Side-chain replacements in a minibinder against the manganese transport regulator

The target was the manganese transport regulator from Bacillota.

Target sequence: MPTPSMEDYLERIYTLIQEKGYARVSDIAEALEVQPSSVTKMIQKLDKDEYLIYEKYRGLILTPKGENIGKKLVDRHTLLEEFLRMIGIEDEKLIYQDVEGIEHHLSWESIDAIQRLVMYLKQDKEFIDKFNELKKALDDQDLV

Starting binder sequence: GRAQRRRLFERFIDNGQLDLSDEEGERIVRREAGDDDEMFEDMVVDFRVFKIIVRIYREAGDEEALQRALRRFLPQFFDQ

Co-folded model of the target and the binder:
Amino acid sequence: MPTPSMEDYLERIYTLIQEKGYARVSDIAEALEVQPSSVTKMIQKLDKDEYLIYEKYRGLILTPKGENIGKKLVDRHTLLEEFLRMIGIEDEKLIYQDVEGIEHHLSWESIDAIQRLVMYLKQDKEFIDKFNELKKALDDQDLV
Amino acid sequence: GRAQRRRLFERFIDNGQLDLSDEEGERIVRREAGDDDEMFEDMVVDFRVFKIIVRIYREAGDEEALQRALRRFLPQFFDQ
């Protein structure tokens, strides 16, 4: 399994390739706010672990393994943002920060369970309304 | 240079020449490079990666993904 740092790289490489058709070391360095030398070292590790093929002075290509996990990581990030919005978090900056803080530490089993919960809750608007009523009631208690 | 190398691999993709042996590929690469040994050596590396891409995506069993990967190979390796 990739480490949290490796996941950040694979997610960003996947996104760059979807947007541009390629991913350059400089694009990755800019997106992750790290030095190009750090990017090269991580790309070499990802190549060794068969998530991508890297050829110095030419470029990188995701393998099927790397592409598959990269897509799953993007989908995970999106799911967790949707989950936080659904339970009443409105601040997009806070949502982003919280998802970034937790996404690497959830098992895929837990992600699958959250996905099923989100799908269920989207079909039950009365639950969402009751949930928000509870939140308001609890917030009023804290103010007292 | 880079444009010439790109055109060769684009032809391989367009013509469906995905199953070239090492010997067939080196012969074609040598013909394309002529007497330019540096370009020949560069194109041999390009060909090795090309074959790896074909192999790993075919082992995954998704021909559409293979075609996408081959089309991404061109800009990633030659258009930088």
């Amino acid at each position: 399994m990739p480490t949290p740092s490796m996941e950040d790289y694979l997610e960003r490489i996947y996104t760059l390739i979807q947007e541009k058709g390629y991913a350059r070391v400089s694009d990755i360095a800019e997106a992750l706010e790290v030095q190009p030398s750090s990017v090269t070292k991580m790309i070499q590790k990802l190549d060794k672990d068969e998530y991508l093929i890297y050829e110095k002075y030419r470029g990188l290509i995701l393998t099927p393994k790397g592409e598959n996990i990269g897509k799953k990581l993007v989908d995970r990030h999106t799911l967790l943002e949707e989950f936080l919005r659904m339970i009443g978090i409105e601040d997009e900056k806070l949502i982003y920060q919280d998802v970034e803080g937790i996404e690497h530490h959830l098992s895929w089993e837990s992600i699958d369970a959250i996905q099923r919960l989100v799908m269920y809750l989207k079909q039950d608007k009365e639950f969402i309304d009751k949930f928000n009523e509870l939140k308001k009631a609890l917030d009023d208690q804290d103010l007292v | 240079g880079r444009a010439q190398r790109r055109r060769l691999f684009e032809r391989f993709i367009d013509n469906g020449q995905l199953d070239l042996s090492d010997e067939e590929g080196e012969r074609i690469v040598r013909r394309e490079a002529g007497d330019d040994d540096e370009m020949f050596e560069d194109m041999v590396v390009d060909f090795r990666v090309f074959k790896i891409i074909v192999r790993i995506y075919r082992e995954a069993g998704d021909e559409e993904a293979l075609q996408r990967a081959l089309r991404r190979f061109l800009p990633q390796f030659f258009d930088q």

Every structure and every verdict on binding given here was computed, and none was measured in an experiment.

The first trial made the replacement P75F in helix 4 of the binder, where the proline only grazed target G21 and Y22. The variant outperformed the starting design in silico and became the incumbent, the design on which the next trial was built. The phenylalanine rested against both of these loop residues, while binder Q76 moved its hydrogen bond from the backbone of target A23 to that of L60. The larger ring probably covered surface that proline could hardly reach, and removing a proline may also have suited the helix.

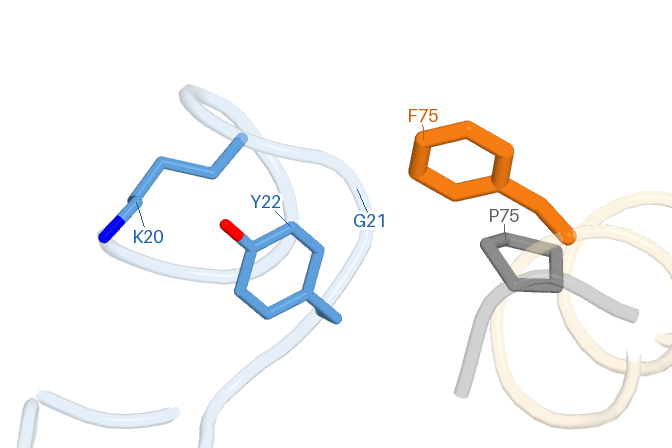
P75F is shown beside target K20, G21 and Y22, with the old side chain in gray, the new one in orange and target residues in blue. Only one of the repeated predictions is pictured each time, with dashes for its possible hydrogen bonds; some don't hold up in repeat predictions, and the text doesn't count them.

The second trial introduced I52R in helix 3, replacing an isoleucine that lay against I53 on a target strand. Predicted binding was far stronger, and the replacement was carried forward. The arginine kept that contact and reached target D47, forming a salt bridge and a hydrogen bond to its backbone. Nearby, binder R55 paired with target E50. A long, positively charged side chain seemed well matched to a site where a nonpolar residue bordered acidic ones.

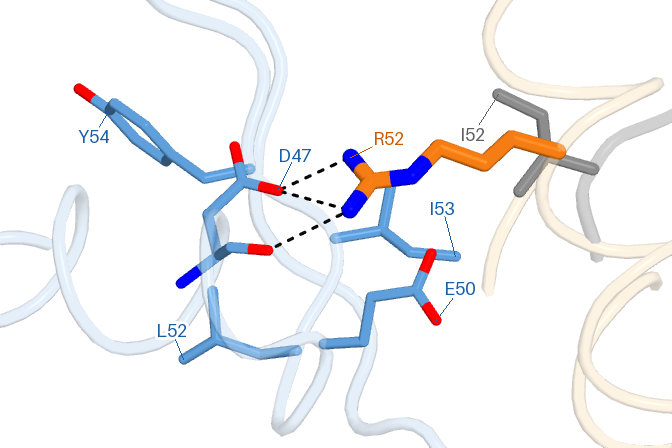
I52R is shown with target D47, E50 and I53.

The third trial combined R5Q/F77D. Binder R5, in helix 1, sat near the similarly charged target R58, and F77, in helix 4, leaned on target E55, R58 and G59. The pair underperformed the incumbent in silico by a wide margin and was dropped. The glutamine had no lasting contact, the aspartate merely brushed target R24, and binder R72 and F75 also lost contacts. A carboxylate may have been poorly tolerated in a partly covered site near target E55, although the trial did not separate the two replacements.

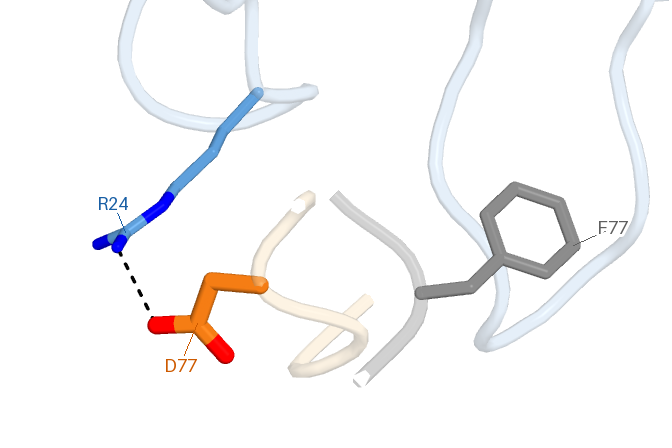
F77D is shown near target R24, with the old binder laid onto the new pose.

In the fourth trial, D46Y/R52Q altered two charged residues of helix 3. Binder D46 had formed a salt bridge with target R58, while R52 had engaged target D47 and I53. Predicted binding was weaker, so the incumbent stayed. The tyrosine still touched target R58 and the glutamine target I53, but the salt bridges at both positions were gone, as was that between binder R55 and target E50. Poorer charge complementarity was the likely cause, with the share of each replacement unknown.

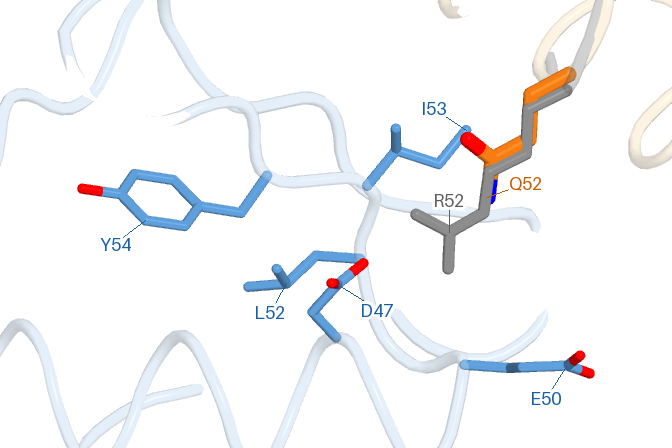
R52Q is shown with target D47, E50 and I53.

The fifth trial paired I56A/Q76V. In helix 3, I56 had touched target E50, I53 and T63; in helix 4, Q76 had lain against target Y22 and I61 and hydrogen-bonded to the backbone of L60. This variant outperformed the incumbent in silico and took its place. The alanine retained only target T63, the valine met target Y22, G59 and I61, and binder I53 regained a contact with target I61. Several polar links disappeared, including the hydrogen bond from binder R52 to the target D47 backbone. Smaller side chains may have let the helices settle against the nonpolar strand surface, but neither replacement could be credited alone.

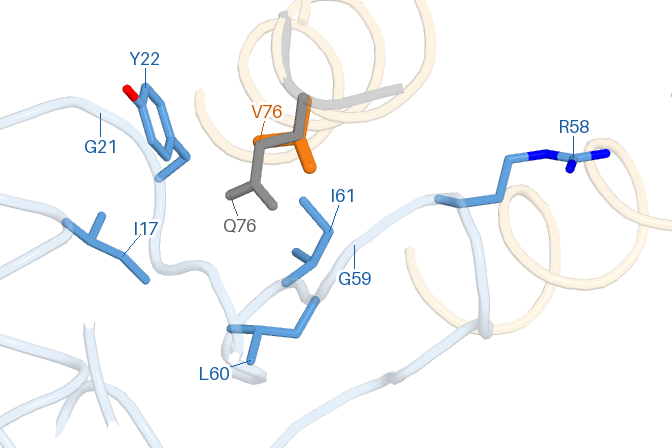
Q76V is shown among target Y22, G59, L60 and I61.

The sixth trial tested A56Y/Q80N. Binder A56 touched target T63, and the terminal Q80 rested on target Y22 while hydrogen-bonding to R24. Predicted binding was essentially unchanged, and neither replacement was kept. The tyrosine spread across target E50, I53 and T63, and the asparagine reproduced the contacts of the glutamine. Position 56 apparently had room for a large side chain, though the added contact brought no evident benefit in this pairing.

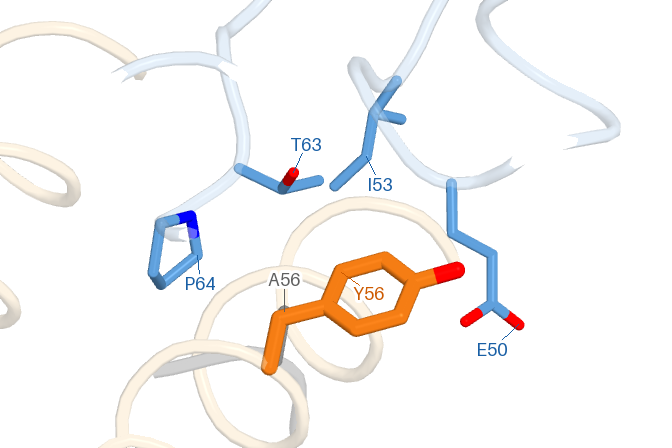
A56Y is shown with target E50, I53, T63 and P64.

The seventh trial changed neighbors in helix 3 with R52W/I53L. The arginine had bridged to target D47 and touched target I53, while the binder's own I53 had contacted target I53 and I61. Predicted binding was much weaker, and the variant was set aside. The tryptophan lay against target I53 and T63 without a salt bridge, and the leucine kept the partners of the isoleucine. Loss of the positive charge was a plausible explanation, in keeping with the fourth trial, but a poorer fit of the differently branched leucine could not be excluded.

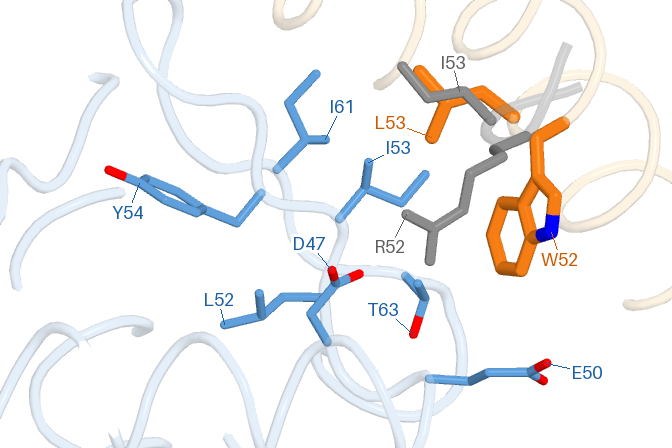
R52W/I53L is shown with target D47, I53, I61 and T63.

The eighth trial placed V45R in helix 3, where valine had touched target E55. The variant ran about level with the incumbent in silico and was not retained. The arginine added a salt bridge to target E55 but also came close to target R58, so attraction and repulsion may have cancelled.

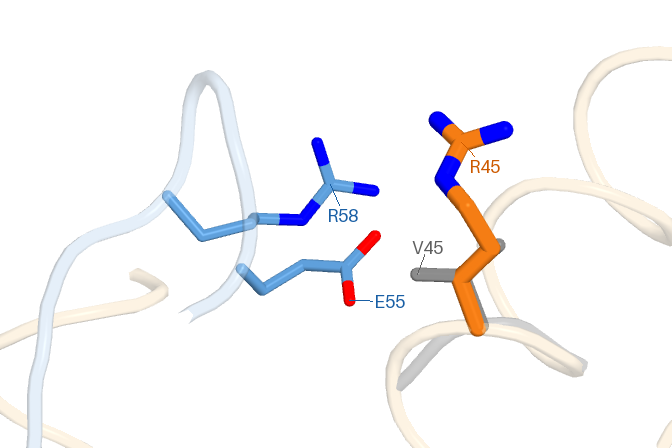
V45R is shown beside target E55 and R58.

In the ninth trial, Y57F removed the hydroxyl from a helix 3 tyrosine that hydrogen-bonded to the backbone of target L62 and covered T63 and P64. Predicted binding hardly moved, and the tyrosine stayed. Phenylalanine lost the hydrogen bond while preserving the ring contacts. The hydroxyl probably contributed little overall, as can happen when a polar group trades a bond to water for a bond to protein.

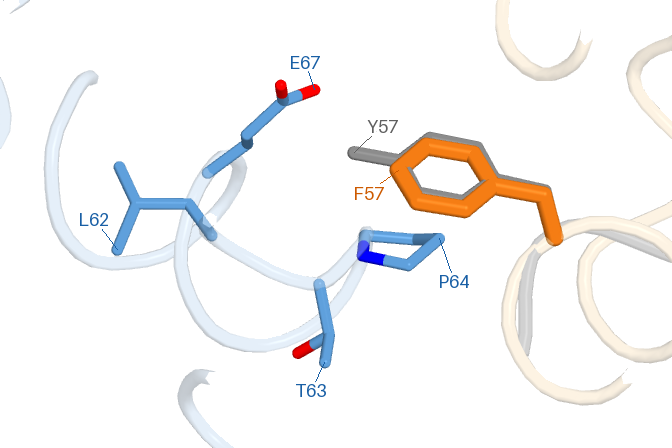
Y57F is shown with target L62, T63, P64 and E67.

The tenth trial made R5L in helix 1, removing the positive charge that lay near target R58. It performed much like the incumbent in silico and was not adopted. The leucine found no stable partner, and binder R2 now approached target R58. One unfavorable pairing of charges may simply have replaced another.

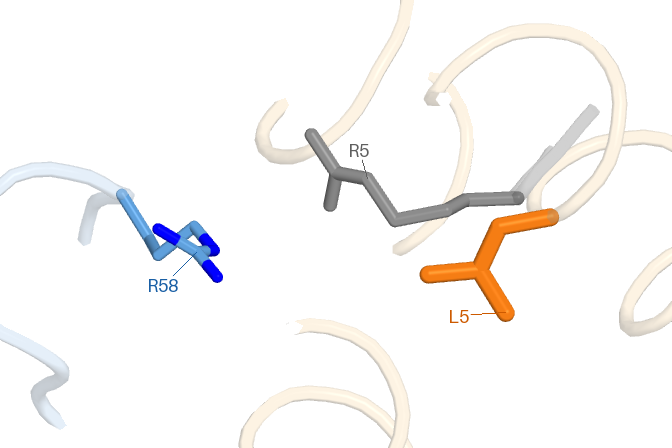
R5L is shown with target R58.

The eleventh trial turned to helix 4 with R72Q, at an arginine that lay along target I17 and I61 and formed a salt bridge with E67. There was no clear change in predicted binding, and the incumbent stood. The glutamine kept target I61, gave up I17 and E67, and hydrogen-bonded to the backbone of target G21. Either the new bond compensated or the lost contacts had been worth little.

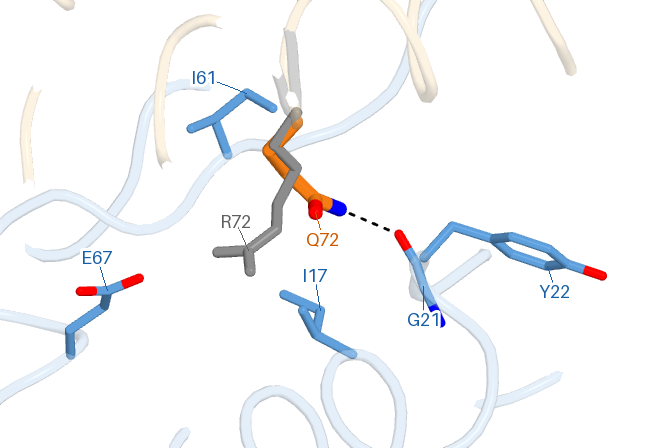
R72Q is shown among target I17, G21, I61 and E67.

The twelfth trial, R5D/F77Y, reversed the helix 1 charge near target R58 and added a hydroxyl to the ring that touched target E55, R58 and G59. The variant roughly matched the incumbent in silico and was not kept. The aspartate made no steady contact, and binder R2 again moved near target R58. The tyrosine remained on target R58 and G59 but left E55. Position 5 seemed too peripheral for its charge to matter, and position 77 appeared to accept either ring.

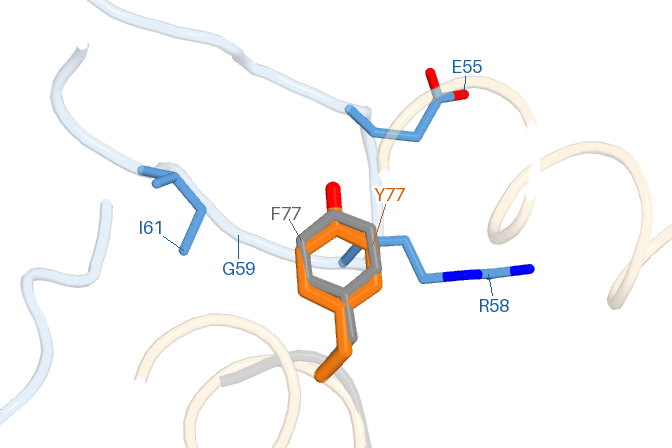
F77Y is shown with target E55, R58, G59 and I61.

In the thirteenth trial, D42N neutralized a helix 3 aspartate that held target R58 through a salt bridge and a backbone hydrogen bond. Predicted binding stayed about the same, and the aspartate was retained. The asparagine preserved the backbone bond and exchanged the salt bridge for a hydrogen bond. With binder D46 still supplying a negative charge to target R58, a neutral partner at position 42 was probably sufficient.

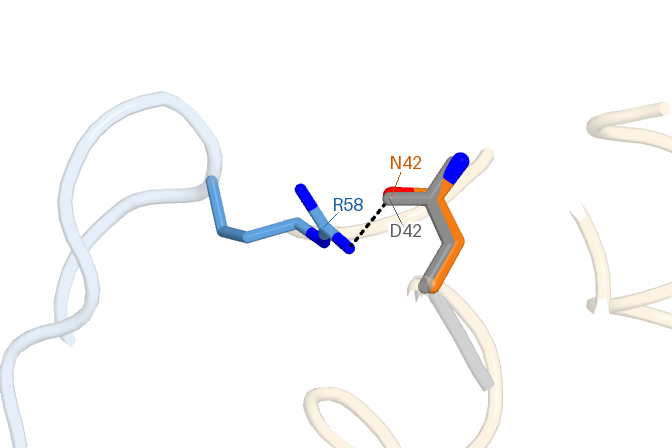
D42N is shown beside target R58.

The fourteenth trial combined R72Q/F77A in helix 4. The arginine had contacted target I17, I61 and E67, and the phenylalanine target E55, R58 and G59. In silico the pair was comparable to the incumbent, which remained in place. The glutamine again reached the backbone of target G21, the alanine touched only target R58, and binder V45 also came against R58. The ring thus appeared dispensable, suggesting that the large loss in the third trial owed more to the arrival of aspartate than to the departure of phenylalanine.

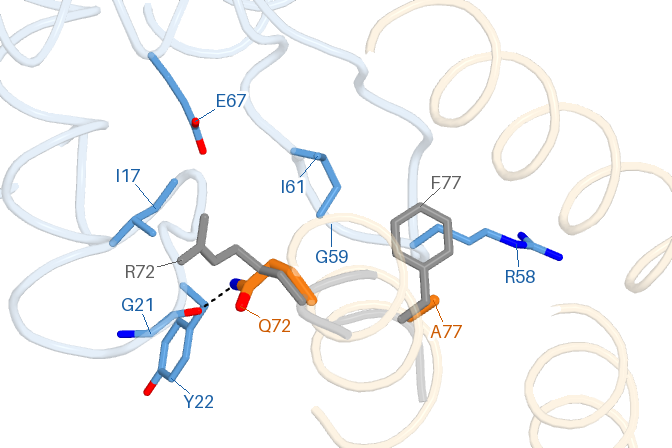
R72Q/F77A is shown with target I17, G21, R58, I61 and E67.

The fifteenth trial used R72M to put a nonpolar chain where arginine had met target I17, I61 and E67. Predicted binding was similar, and the replacement was not carried forward. Methionine maintained the contacts with both target isoleucines without the salt bridge. Together with the glutamine result, this implied that the pairing with target E67 added little.

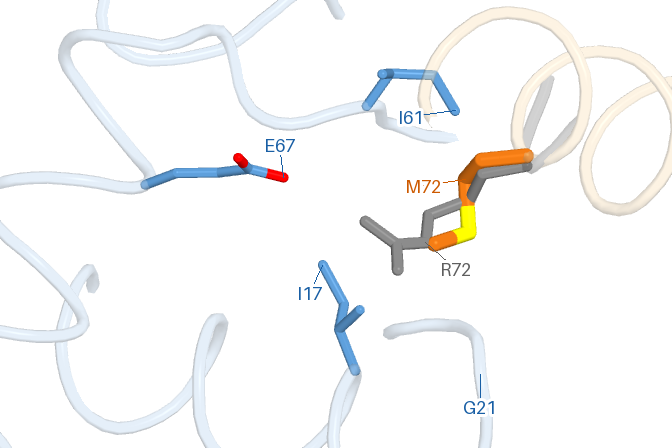
R72M is shown among target I17, G21, I61 and E67.

The sixteenth trial made F12I in helix 1, at a residue with no persistent target contact. The variant neither outperformed nor underperformed the incumbent appreciably in silico, and the phenylalanine stayed. Isoleucine likewise remained clear of the target, which presumably accounted for the indifference.

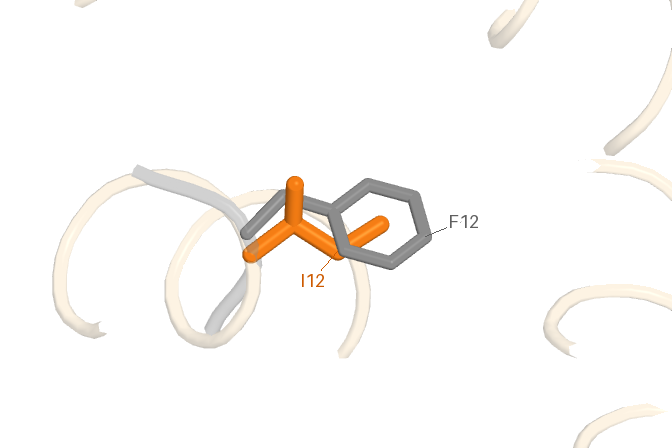
F12I is shown with no target residue close enough to be drawn.

The seventeenth trial tested R52K, at the helix 3 arginine that bridged to target D47 and lay against target I53. Predicted binding held about steady, and the arginine was kept. Lysine touched target I53 but showed no salt bridge. Its charge may still have complemented the acidic surroundings of target D47 and E50, which would explain why it was tolerated when the variants bearing isoleucine, glutamine or tryptophan fared worse.

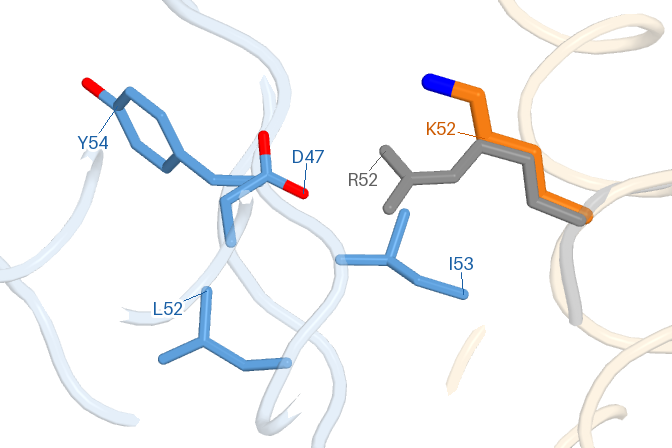
R52K is shown with target D47, L52, I53 and Y54.

The best design overall was the incumbent from the fifth trial, carrying I52R/I56A/P75F/Q76V. It far outperformed the starting design in silico, and its interface was predicted with confidence.

Final binder sequence: GRAQRRRLFERFIDNGQLDLSDEEGERIVRREAGDDDEMFEDMVVDFRVFKRIVRAYREAGDEEALQRALRRFLFVFFDQ

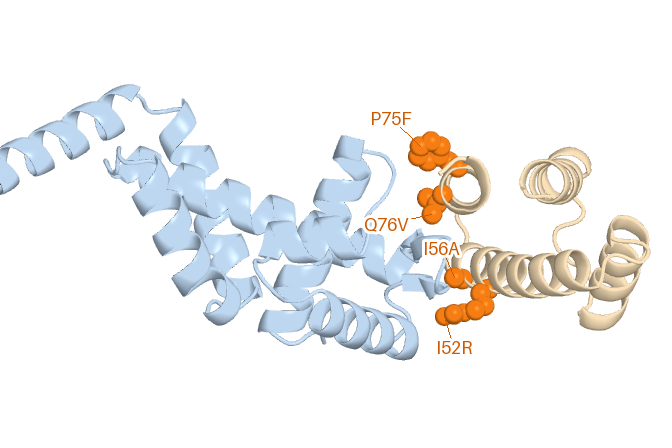
The final complex is shown with the target in pale blue, the binder in pale orange and the side chains that differ from the start as orange spheres.

The predictions favored a binder that met this target through helices 3 and 4. The clearest preference was for a long, positive side chain at binder position 52, either arginine or lysine, lying across target I53 near D47. Phenylalanine was preferred to proline at position 75, against target G21 and Y22. Alanine at 56 and valine at 76 were favored as a pair, with the valine and binder I53 both resting on target I61. Around these, the modelled interface included a ring at position 57 over target T63 and P64, and aspartates at 42 and 46 facing target R58, with asparagine an acceptable substitute at 42.

Binder positions 5, 12, 45 and 72 appeared permissive, and position 77 accepted tyrosine or alanine in the pairings tested. Gaining a salt bridge to target E55 or losing one to E67 made little computed difference. The predictions argued against an uncharged residue at position 52 and, less certainly, aspartate at 77. Tyrosine at 46 and leucine at 53 remained suspect, since each appeared only in an underperforming variant that had also lost the positive charge at 52.